The target was a bacterial DUF4326 domain-containing protein.

Target sequence: MMPKRIQMTRRKGGWRKDHPDAVVVARPSKWGNPYQGDGRGVDRAMLASLFGELMKRPEKSAFVEEVRRELRGKDLACWCPLDGPCHADVLLEIANRERE

Starting minibinder sequence: SNNMSPAARAFDENWIRQTLEELLALIRRLIAFIKRHGLYRFLKEAEEIYRAAKQLYDDFMAGKLTDLKATMDETHRLYLQFIDLEDEVYDNQ

Predicted structure:
């Protein structure tokens, strides 16, 4: 089964019990997207794209290796709606990419 | 050792500061929620997480923490501890 995104909630009943092994990647966890919207209609796809470009920088190579080691095969939990883009999509790709 | 580039060090330091400031605010909100809803059995743990995060933040801002990796790891641990407590509070609301 392919690892997937999980949407976190602050609603009655919670979310963790349905997803005991999911790793939280929302801010302020260390996996969080440092690029944030200001609530004025900033495009979530843009924020995810900025995160993707950040992960390609040489100074992030150690972090990228940590993503591959820690997040491979894990469902990733964030607050973003599942029907839209999220930096968790970038993390899923990095963590589960096949290596030569 | 501090073999990191200046840019990488600055990024990590900013991450630590922002993350602890956000975490402290989130814990204060959860404590208020606990009290408002009479969920006092969770109060001790919420206050313990707050105290630990506040101590780490104060030590970091005072320049007492020289191992950035260790500081980031502890910040992450405290955040995960908080997230699990928050979810448990909402599960028992």
């Amino acid at each position: 089964m392919m690892p997937k995104r999980i949407q976190m909630t602050r609603r009655k009943g919670g979310w963790r019990k349905d997803h005991p092994d999911a790793v939280v990647v929302a801010r302020p966890s260390k996996w969080g997207n440092p690029y944030q919207g200001d609530g004025r209609g900033v495009d979530r796809a843009m924020l995810a794209s900025l995160f993707g470009e950040l992960m390609k920088r040489p100074e992030k190579s150690a972090f990228v290796e940590e993503v591959r080691r820690e997040l491979r095969g894990k469902d990733l939990a964030c607050w973003c709606p599942l029907d839209g883009p999220c930096h968790a999509d970038v993390l899923l790709e990095i963590a589960n990419r096949e290596r030569e | 050792s501090n073999n990191m580039s200046p840019a990488a060090r600055a990024f990590d330091e900013n991450w630590i500061r922002q993350t602890l400031e956000e975490l402290l605010a989130l814990i204060r909100r959860l404590i208020a929620f606990i009290k408002r809803h009479g969920l006092y059995r969770f109060l001790k743990e919420a206050e313990e997480i707050y105290r630990a995060a506040k101590q780490l933040y104060d030590d970091f801002m005072a320049g007492k923490l020289t191992d950035l990796k260790a500081t980031m790891d502890e910040t992450h641990r405290l955040y995960l501890q908080f997230i699990d407590l928050e979810d448990e509070v909402y599960d028992n609301q």

All structures and binding effects here were model predictions, and experiments might show something different.

## Step 1: Position 79

With the starting design as the baseline, Tyr79 to Phe greatly raised predicted affinity. On binder helix 3, the tyrosine had lain against target Val24, Arg27, Pro28 and Ser29, hydrogen-bonding to the Arg27 backbone. Phenylalanine gave up Arg27 but kept the rest. On helix 1, binder Trp15 moved from target Lys30 to Arg27, while binder Ala8 and Asp12 reached target Glu59 and Lys60. Removing the hydroxyl may have let the binder settle differently. This variant became the baseline.

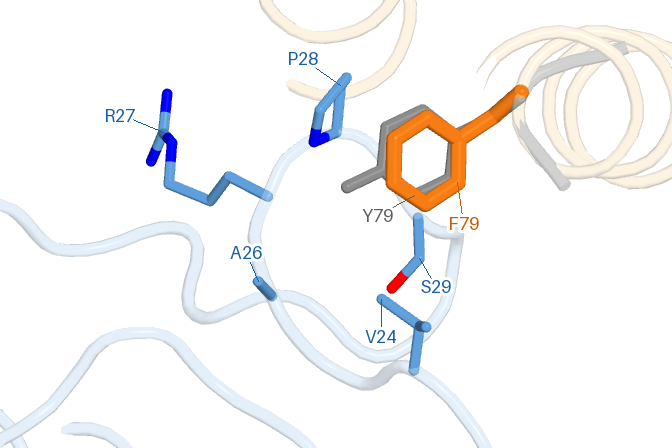
Tyr79 to Phe, with the old side chain gray, the new one orange, and target Val24 and Ala26 to Ser29 blue. Dashes in these pictures mark polar contacts in a single prediction; the description keeps to bonds found in a majority of the models.

## Step 2: Positions 15, 29, 79 and 80

The variant with Trp15 to Arg, Arg29 to Glu, Phe79 to Tyr and Leu80 to Met engaged the target less strongly than the baseline in the model. Binder Arg15 hydrogen-bonded to the target backbone but lost much of the tryptophan's packing, while Met80 reached target Val24. Restoring Tyr79 plausibly contributed to the decline, given step 1.

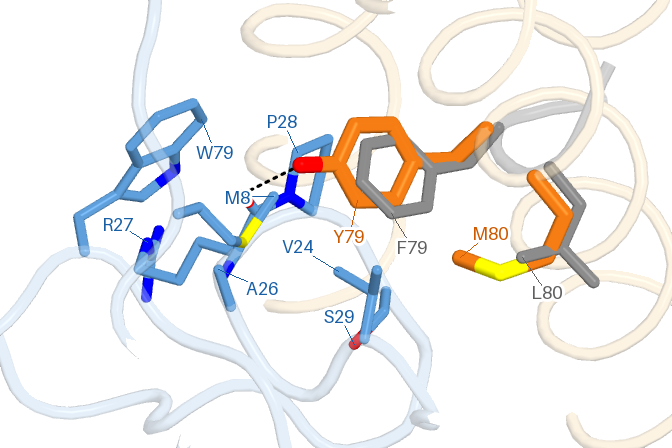
Phe79 to Tyr and Leu80 to Met, near target Met8, Val24 and Pro28.

## Step 3: Positions 12, 26, 86 and 87

Asp12 to Gln, Leu26 to Glu, Glu86 to Asp and Asp87 to Ile gave a far weaker predicted binder, with no reliable placement. The mutations removed the charge paired with target Lys60, put a charge where leucine had met target Pro28, and shortened the acid serving target Arg10. Any of these could have been costly.

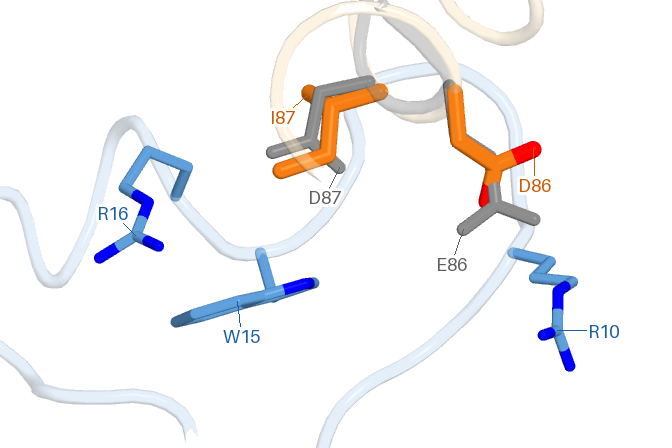
Asp87 to Ile and Glu86 to Asp, overlaid beside target Arg10, Trp15 and Arg16.

## Step 4: Positions 26, 76, 79 and 86

Together, Leu26 to Val, His76 to Leu, Phe79 to Trp and Glu86 to Lys lowered predicted affinity. The binder docked differently, with Leu76 and Trp79 against target Tyr35 and Leu50. Losing the histidine's hydrogen bond to the backbone of target Lys30, and reversing the charge facing target Arg10, may have undermined the earlier arrangement.

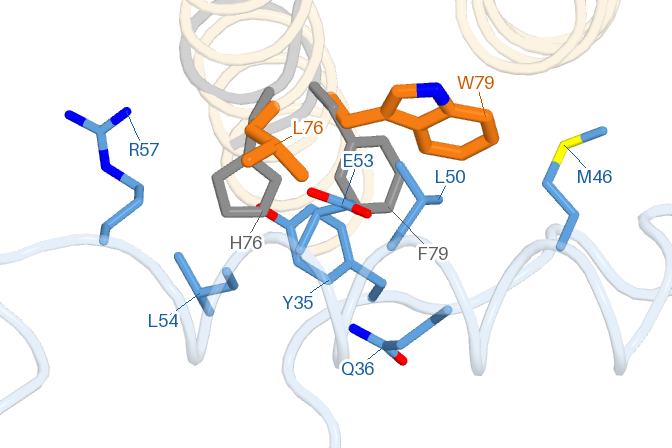
His76 to Leu and Phe79 to Trp, overlaid near target Tyr35, Leu50, Glu53 and Arg57.

## Step 5: Positions 11, 19, 72 and 87

The variant with Phe11 to Leu, Thr19 to Tyr, Met72 to Trp and Asp87 to Glu was predicted to bind about as strongly as the baseline. Binder Leu11 lost the phenylalanine's contacts with target Pro34, Tyr35 and Leu54, but binder Tyr19 and Trp15 covered them, and Glu87 paired with target Arg16. Gains perhaps offset losses. The baseline stayed.

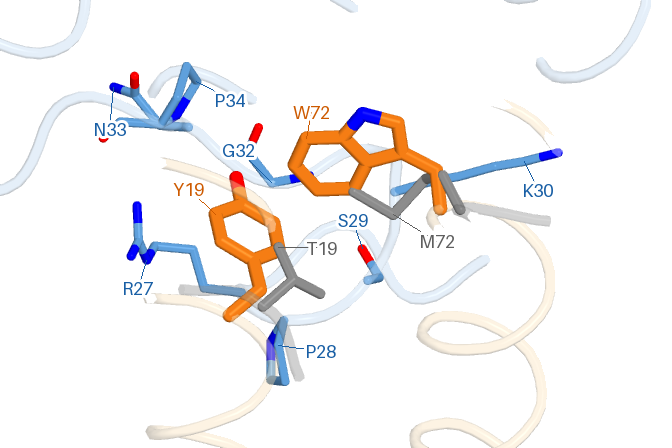
Thr19 to Tyr and Met72 to Trp, along target Arg27 to Lys30 and Gly32 to Pro34.

## Step 6: Position 19

The Thr19 to Ile variant was essentially no different from the baseline in predicted binding. Both branched side chains rested on target Pro28, although binder Leu23 lost touch with that proline. The threonine hydroxyl seemed dispensable, but the mutation was not kept.

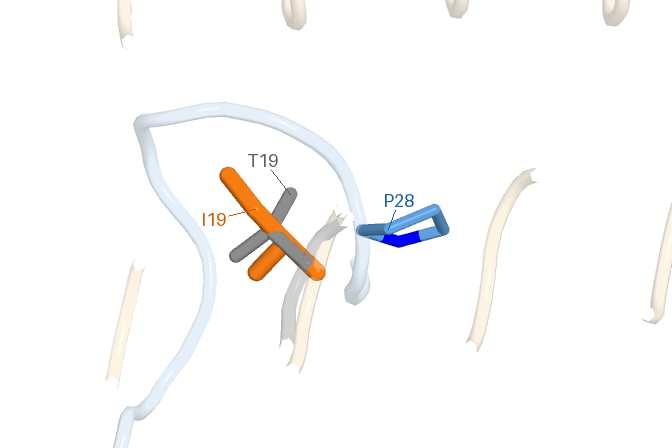
Thr19 to Ile beside target Pro28.

## Step 7: Positions 8, 26, 87 and 90

Combining Ala8 to Lys, Leu26 to Phe, Asp87 to Asn and Tyr90 to Phe sharply lowered predicted affinity and left the binder's position uncertain. Binder Ala8 had fitted against target Glu59, and Leu26 against target Pro28. Larger side chains may have crowded these sites, though no mutation was isolated.

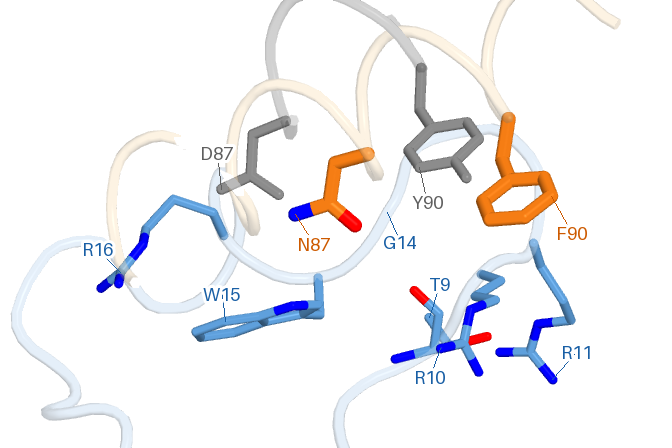
Tyr90 to Phe and Asp87 to Asn, near target Arg10, Arg11, Trp15 and Arg16.

## Step 8: Position 18

The Gln18 to Ser variant engaged the target far less strongly than the baseline in the model. The helix 1 glutamine had hydrogen-bonded to target Arg27, whereas the shorter serine found no lasting partner. Binder Trp15 also lost target Arg27, Gly32 and Asn33, suggesting that glutamine helped support the tryptophan's arrangement.

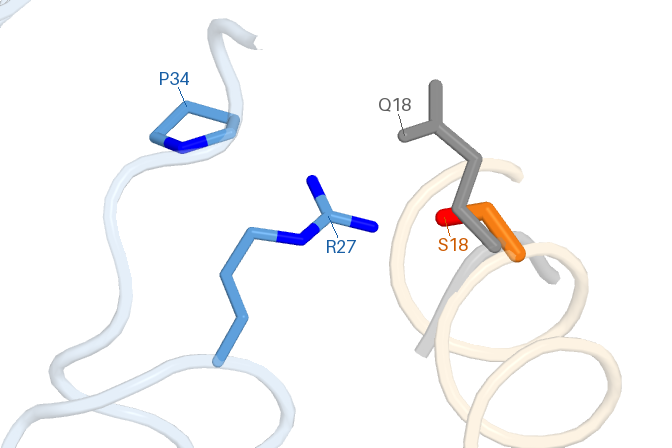
Gln18 to Ser near target Arg27 and Pro34.

## Step 9: Positions 76, 79, 91 and 93

His76 to Phe, Phe79 to Met, Asp91 to Glu and Gln93 to Pro produced a much weaker predicted binder that could not be placed with confidence. Phenylalanine could not reproduce the histidine's hydrogen bond to target Lys30, and methionine offered no flat ring to target Pro28. Both were plausible costs.

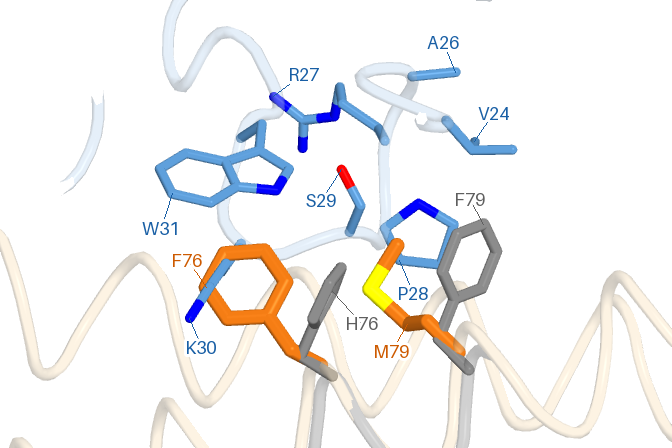
His76 to Phe and Phe79 to Met, overlaid beside target Val24 and Ala26 to Trp31.

## Step 10: Positions 18, 22, 23 and 91

With Gln18 to Arg, Glu22 to Leu, Leu23 to Arg and Asp91 to Glu, predicted affinity fell far below the baseline, and no dependable complex emerged. Binder Glu22 had formed a salt bridge with target Arg27. Removing that acid while adding arginines nearby probably made helix 1 repel this basic site.

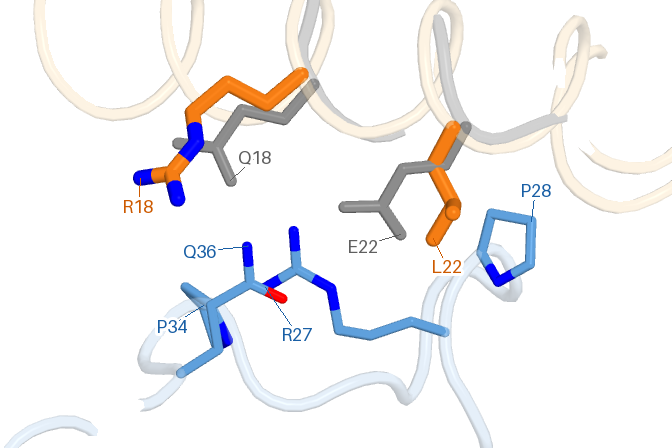
Glu22 to Leu and Gln18 to Arg, overlaid near target Arg27, Pro28, Pro34 and Gln36.

## Step 11: Position 11

The Phe11 to Met variant was predicted to engage the target much less strongly than the baseline. Flexible methionine did not hold the patch of target Pro34, Tyr35 and Leu54, and binder Ala8 and Asp12 lost their partners too. The ring apparently anchored this end of helix 1.

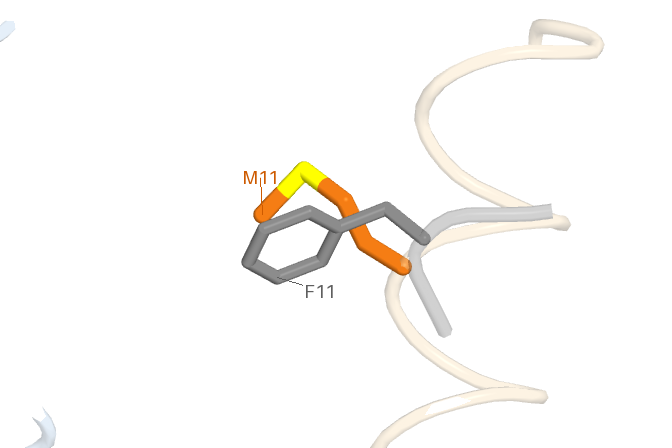
Phe11 to Met in the binder, with the two designs overlaid.

## Step 12: Position 29

The Arg29 to Lys variant matched the baseline in predicted binding, or nearly so. Binder Arg29 had sat near the like-charged target Arg10, while lysine made no persistent contact. That proximity seemed to cost little, and the baseline was retained.

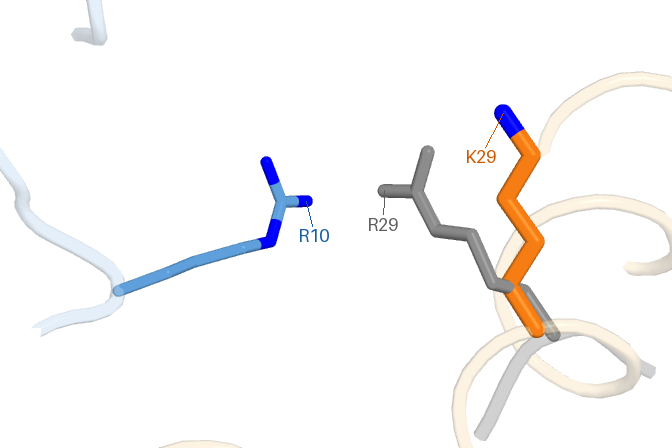
Arg29 to Lys near target Arg10.

## Step 13: Positions 11, 29, 90 and 91

Phe11 to Leu, Arg29 to Phe, Tyr90 to Met and Asp91 to Asn greatly lowered predicted affinity, leaving no trustworthy docking. The binder gave up the rings that had met target Pro34 and Arg10, and the charge paired with target Lys17. Weakening both ends of the interface may have been too much.

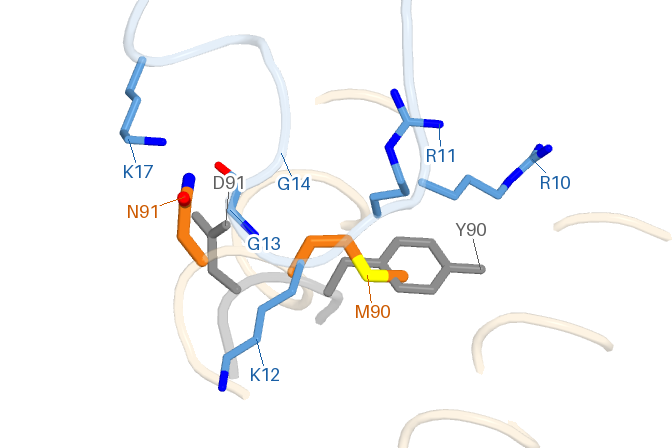
Tyr90 to Met and Asp91 to Asn, near target Arg10 to Gly14 and Lys17.

## Step 14: Positions 23, 26, 79 and 86

The variant with Leu23 to Val, Leu26 to Val, Phe79 to Met and Glu86 to Met bound far less strongly in the model, without a well-defined position. Both leucines and the phenylalanine had surrounded target Pro28. Their replacements probably loosened that enclosure, while Met86 could not form the salt bridge to target Arg10.

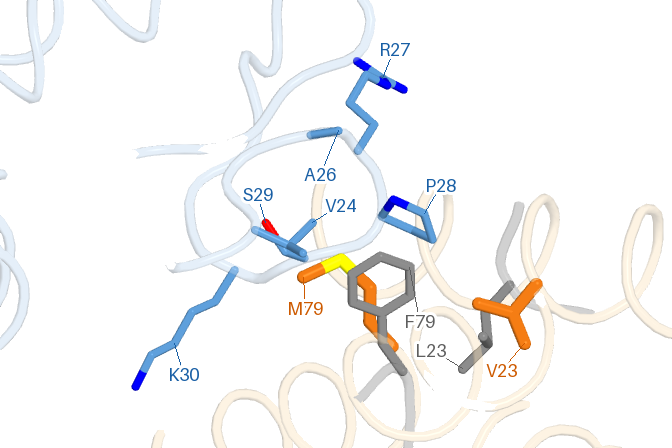
Phe79 to Met and Leu23 to Val, overlaid beside target Val24 and Ala26 to Lys30.

## Step 15: Position 23

The Leu23 to Tyr variant was a weaker predicted binder than the baseline. Tyrosine still touched target Pro28, but binder Glu22 no longer did. The bulkier ring may have disturbed the fit around the proline.

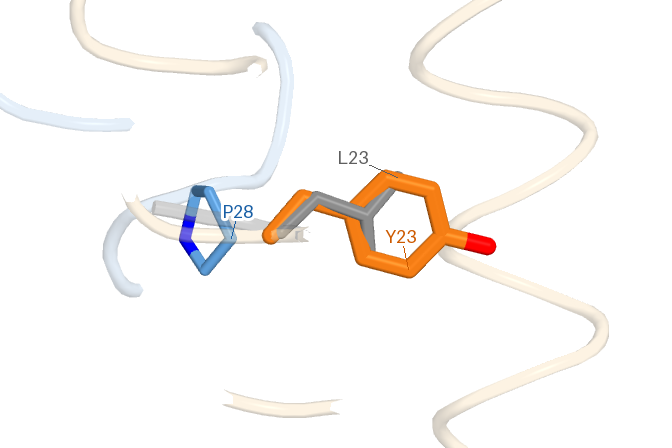
Leu23 to Tyr beside target Pro28.

## Step 16: Position 11

Relative to the baseline, Phe11 to Ile steeply lowered predicted affinity. Isoleucine made no stable contact, and the binder lost its salt bridge to target Lys60 and its hydrogen bond from Gln18 to target Arg27. As with methionine, hydrophobicity alone seemed insufficient without the ring's reach and shape.

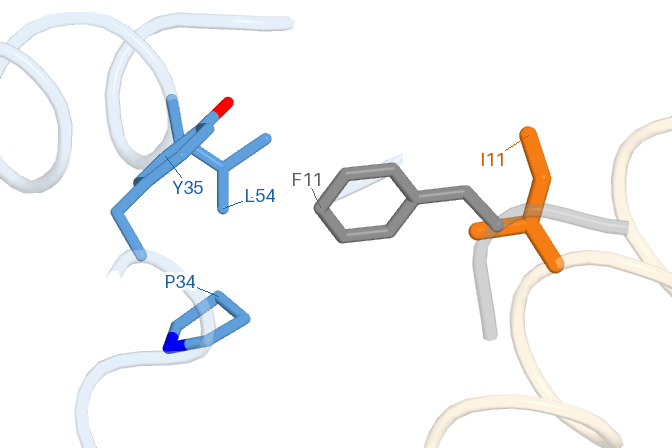
Phe11 to Ile near target Pro34, Tyr35 and Leu54.

## Step 17: Positions 11, 18, 22 and 87

The variant with Phe11 to Leu, Gln18 to Leu, Glu22 to Ala and Asp87 to Gln was predicted to engage the target far less strongly. All the new side chains merely grazed it. Polar bonding from binder positions 18 and 22 to target Arg27 disappeared, and unlike in step 5, nothing appeared to replace the Phe11 ring.

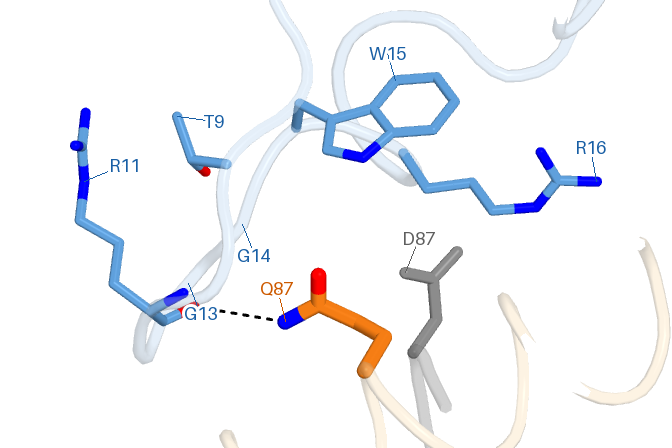
Asp87 to Gln near target Thr9, Arg11 and Gly13 to Arg16.

## Step 18: Position 79

The Phe79 to Asp variant was a far weaker predicted binder, with no convincing placement. A short, charged side chain was probably ill suited to the largely nonpolar surface of target Val24 and Pro28, despite the arginine beside it.

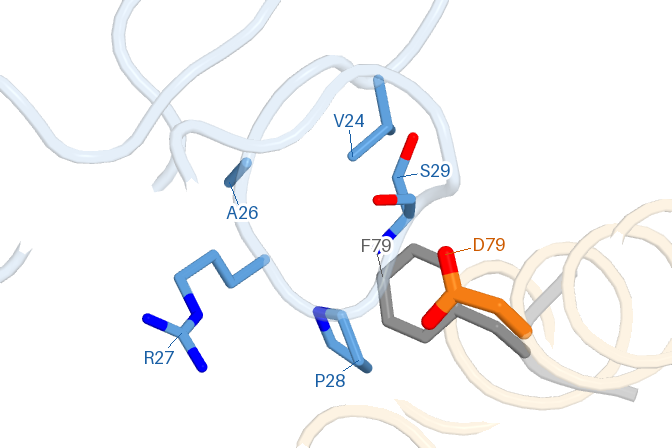
Phe79 to Asp, overlaid beside target Val24 and Ala26 to Ser29.

## Step 19: Positions 15, 18, 80 and 87

Against the baseline, Trp15 to Phe, Gln18 to Ser, Leu80 to Met and Asp87 to Val raised predicted affinity. Binder Phe15 kept the contacts with target Arg27, Gly32 and Pro34, and Ser18 hydrogen-bonded to that arginine, as it had not in step 8. The smaller ring may have let serine approach. Met80 reached target Val24, Val87 lay against target Arg16, and binder Glu22 gained a hydrogen bond to target Gln36, although the salt bridge to target Lys17 was lost. No single mutation could be credited, and all were kept.

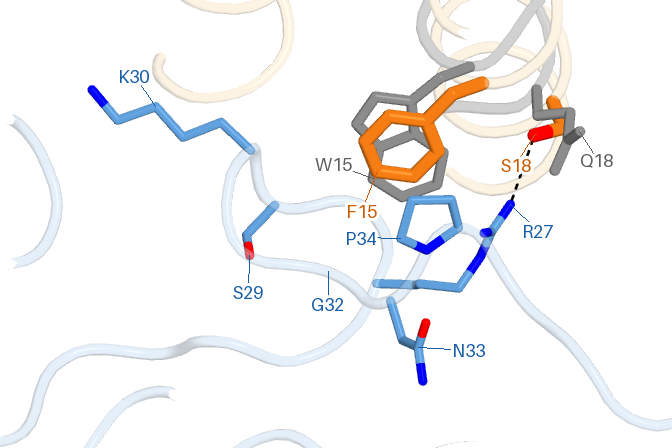
Trp15 to Phe and Gln18 to Ser, near target Arg27, Gly32 and Pro34.

## What the predictions favored

The best design combined the mutations of steps 1 and 19 and was predicted to bind far more strongly than the starting design.

Final sequence: SNNMSPAARAFDENFIRSTLEELLALIRRLIAFIKRHGLYRFLKEAEEIYRAAKQLYDDFMAGKLTDLKATMDETHRLFMQFIDLEVEVYDNQ

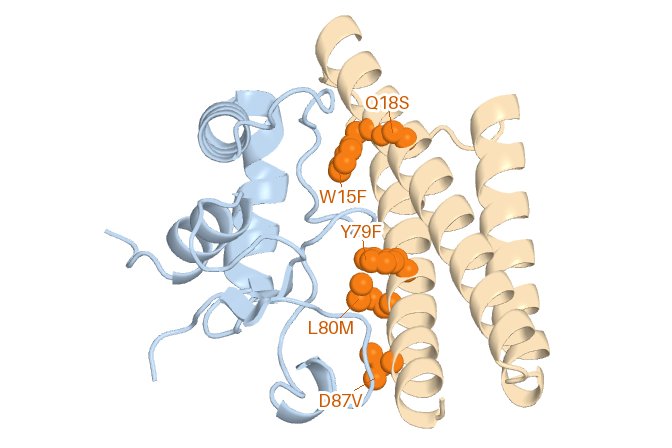
The final complex, with the target pale blue, the binder pale orange and the mutated side chains as orange spheres.

The predictions favored phenylalanine at binder position 79, against target Val24 and Pro28, and at position 11, against target Pro34, Tyr35 and Leu54. Binder Leu23 and Leu26, with threonine or isoleucine at 19, completed the enclosure of target Pro28. An aromatic ring at 15 and a hydrogen-bonding side chain at 18 served target Arg27, with serine succeeding only in the set that included Phe15.

Around this core, the favored designs kept binder Asp12, Glu22 and Glu86 opposite target Lys60, Arg27 and Arg10, and binder His76 on the backbone of target Lys30. Evidence for these came only from combined mutations, as it did for binder Met80 and Val87. The predictions disfavored a hydroxyl or an acid at binder position 79, tyrosine at 23, nonaromatic residues at 11 without compensating contacts, and sets of mutations that stripped acids from the target's basic side chains.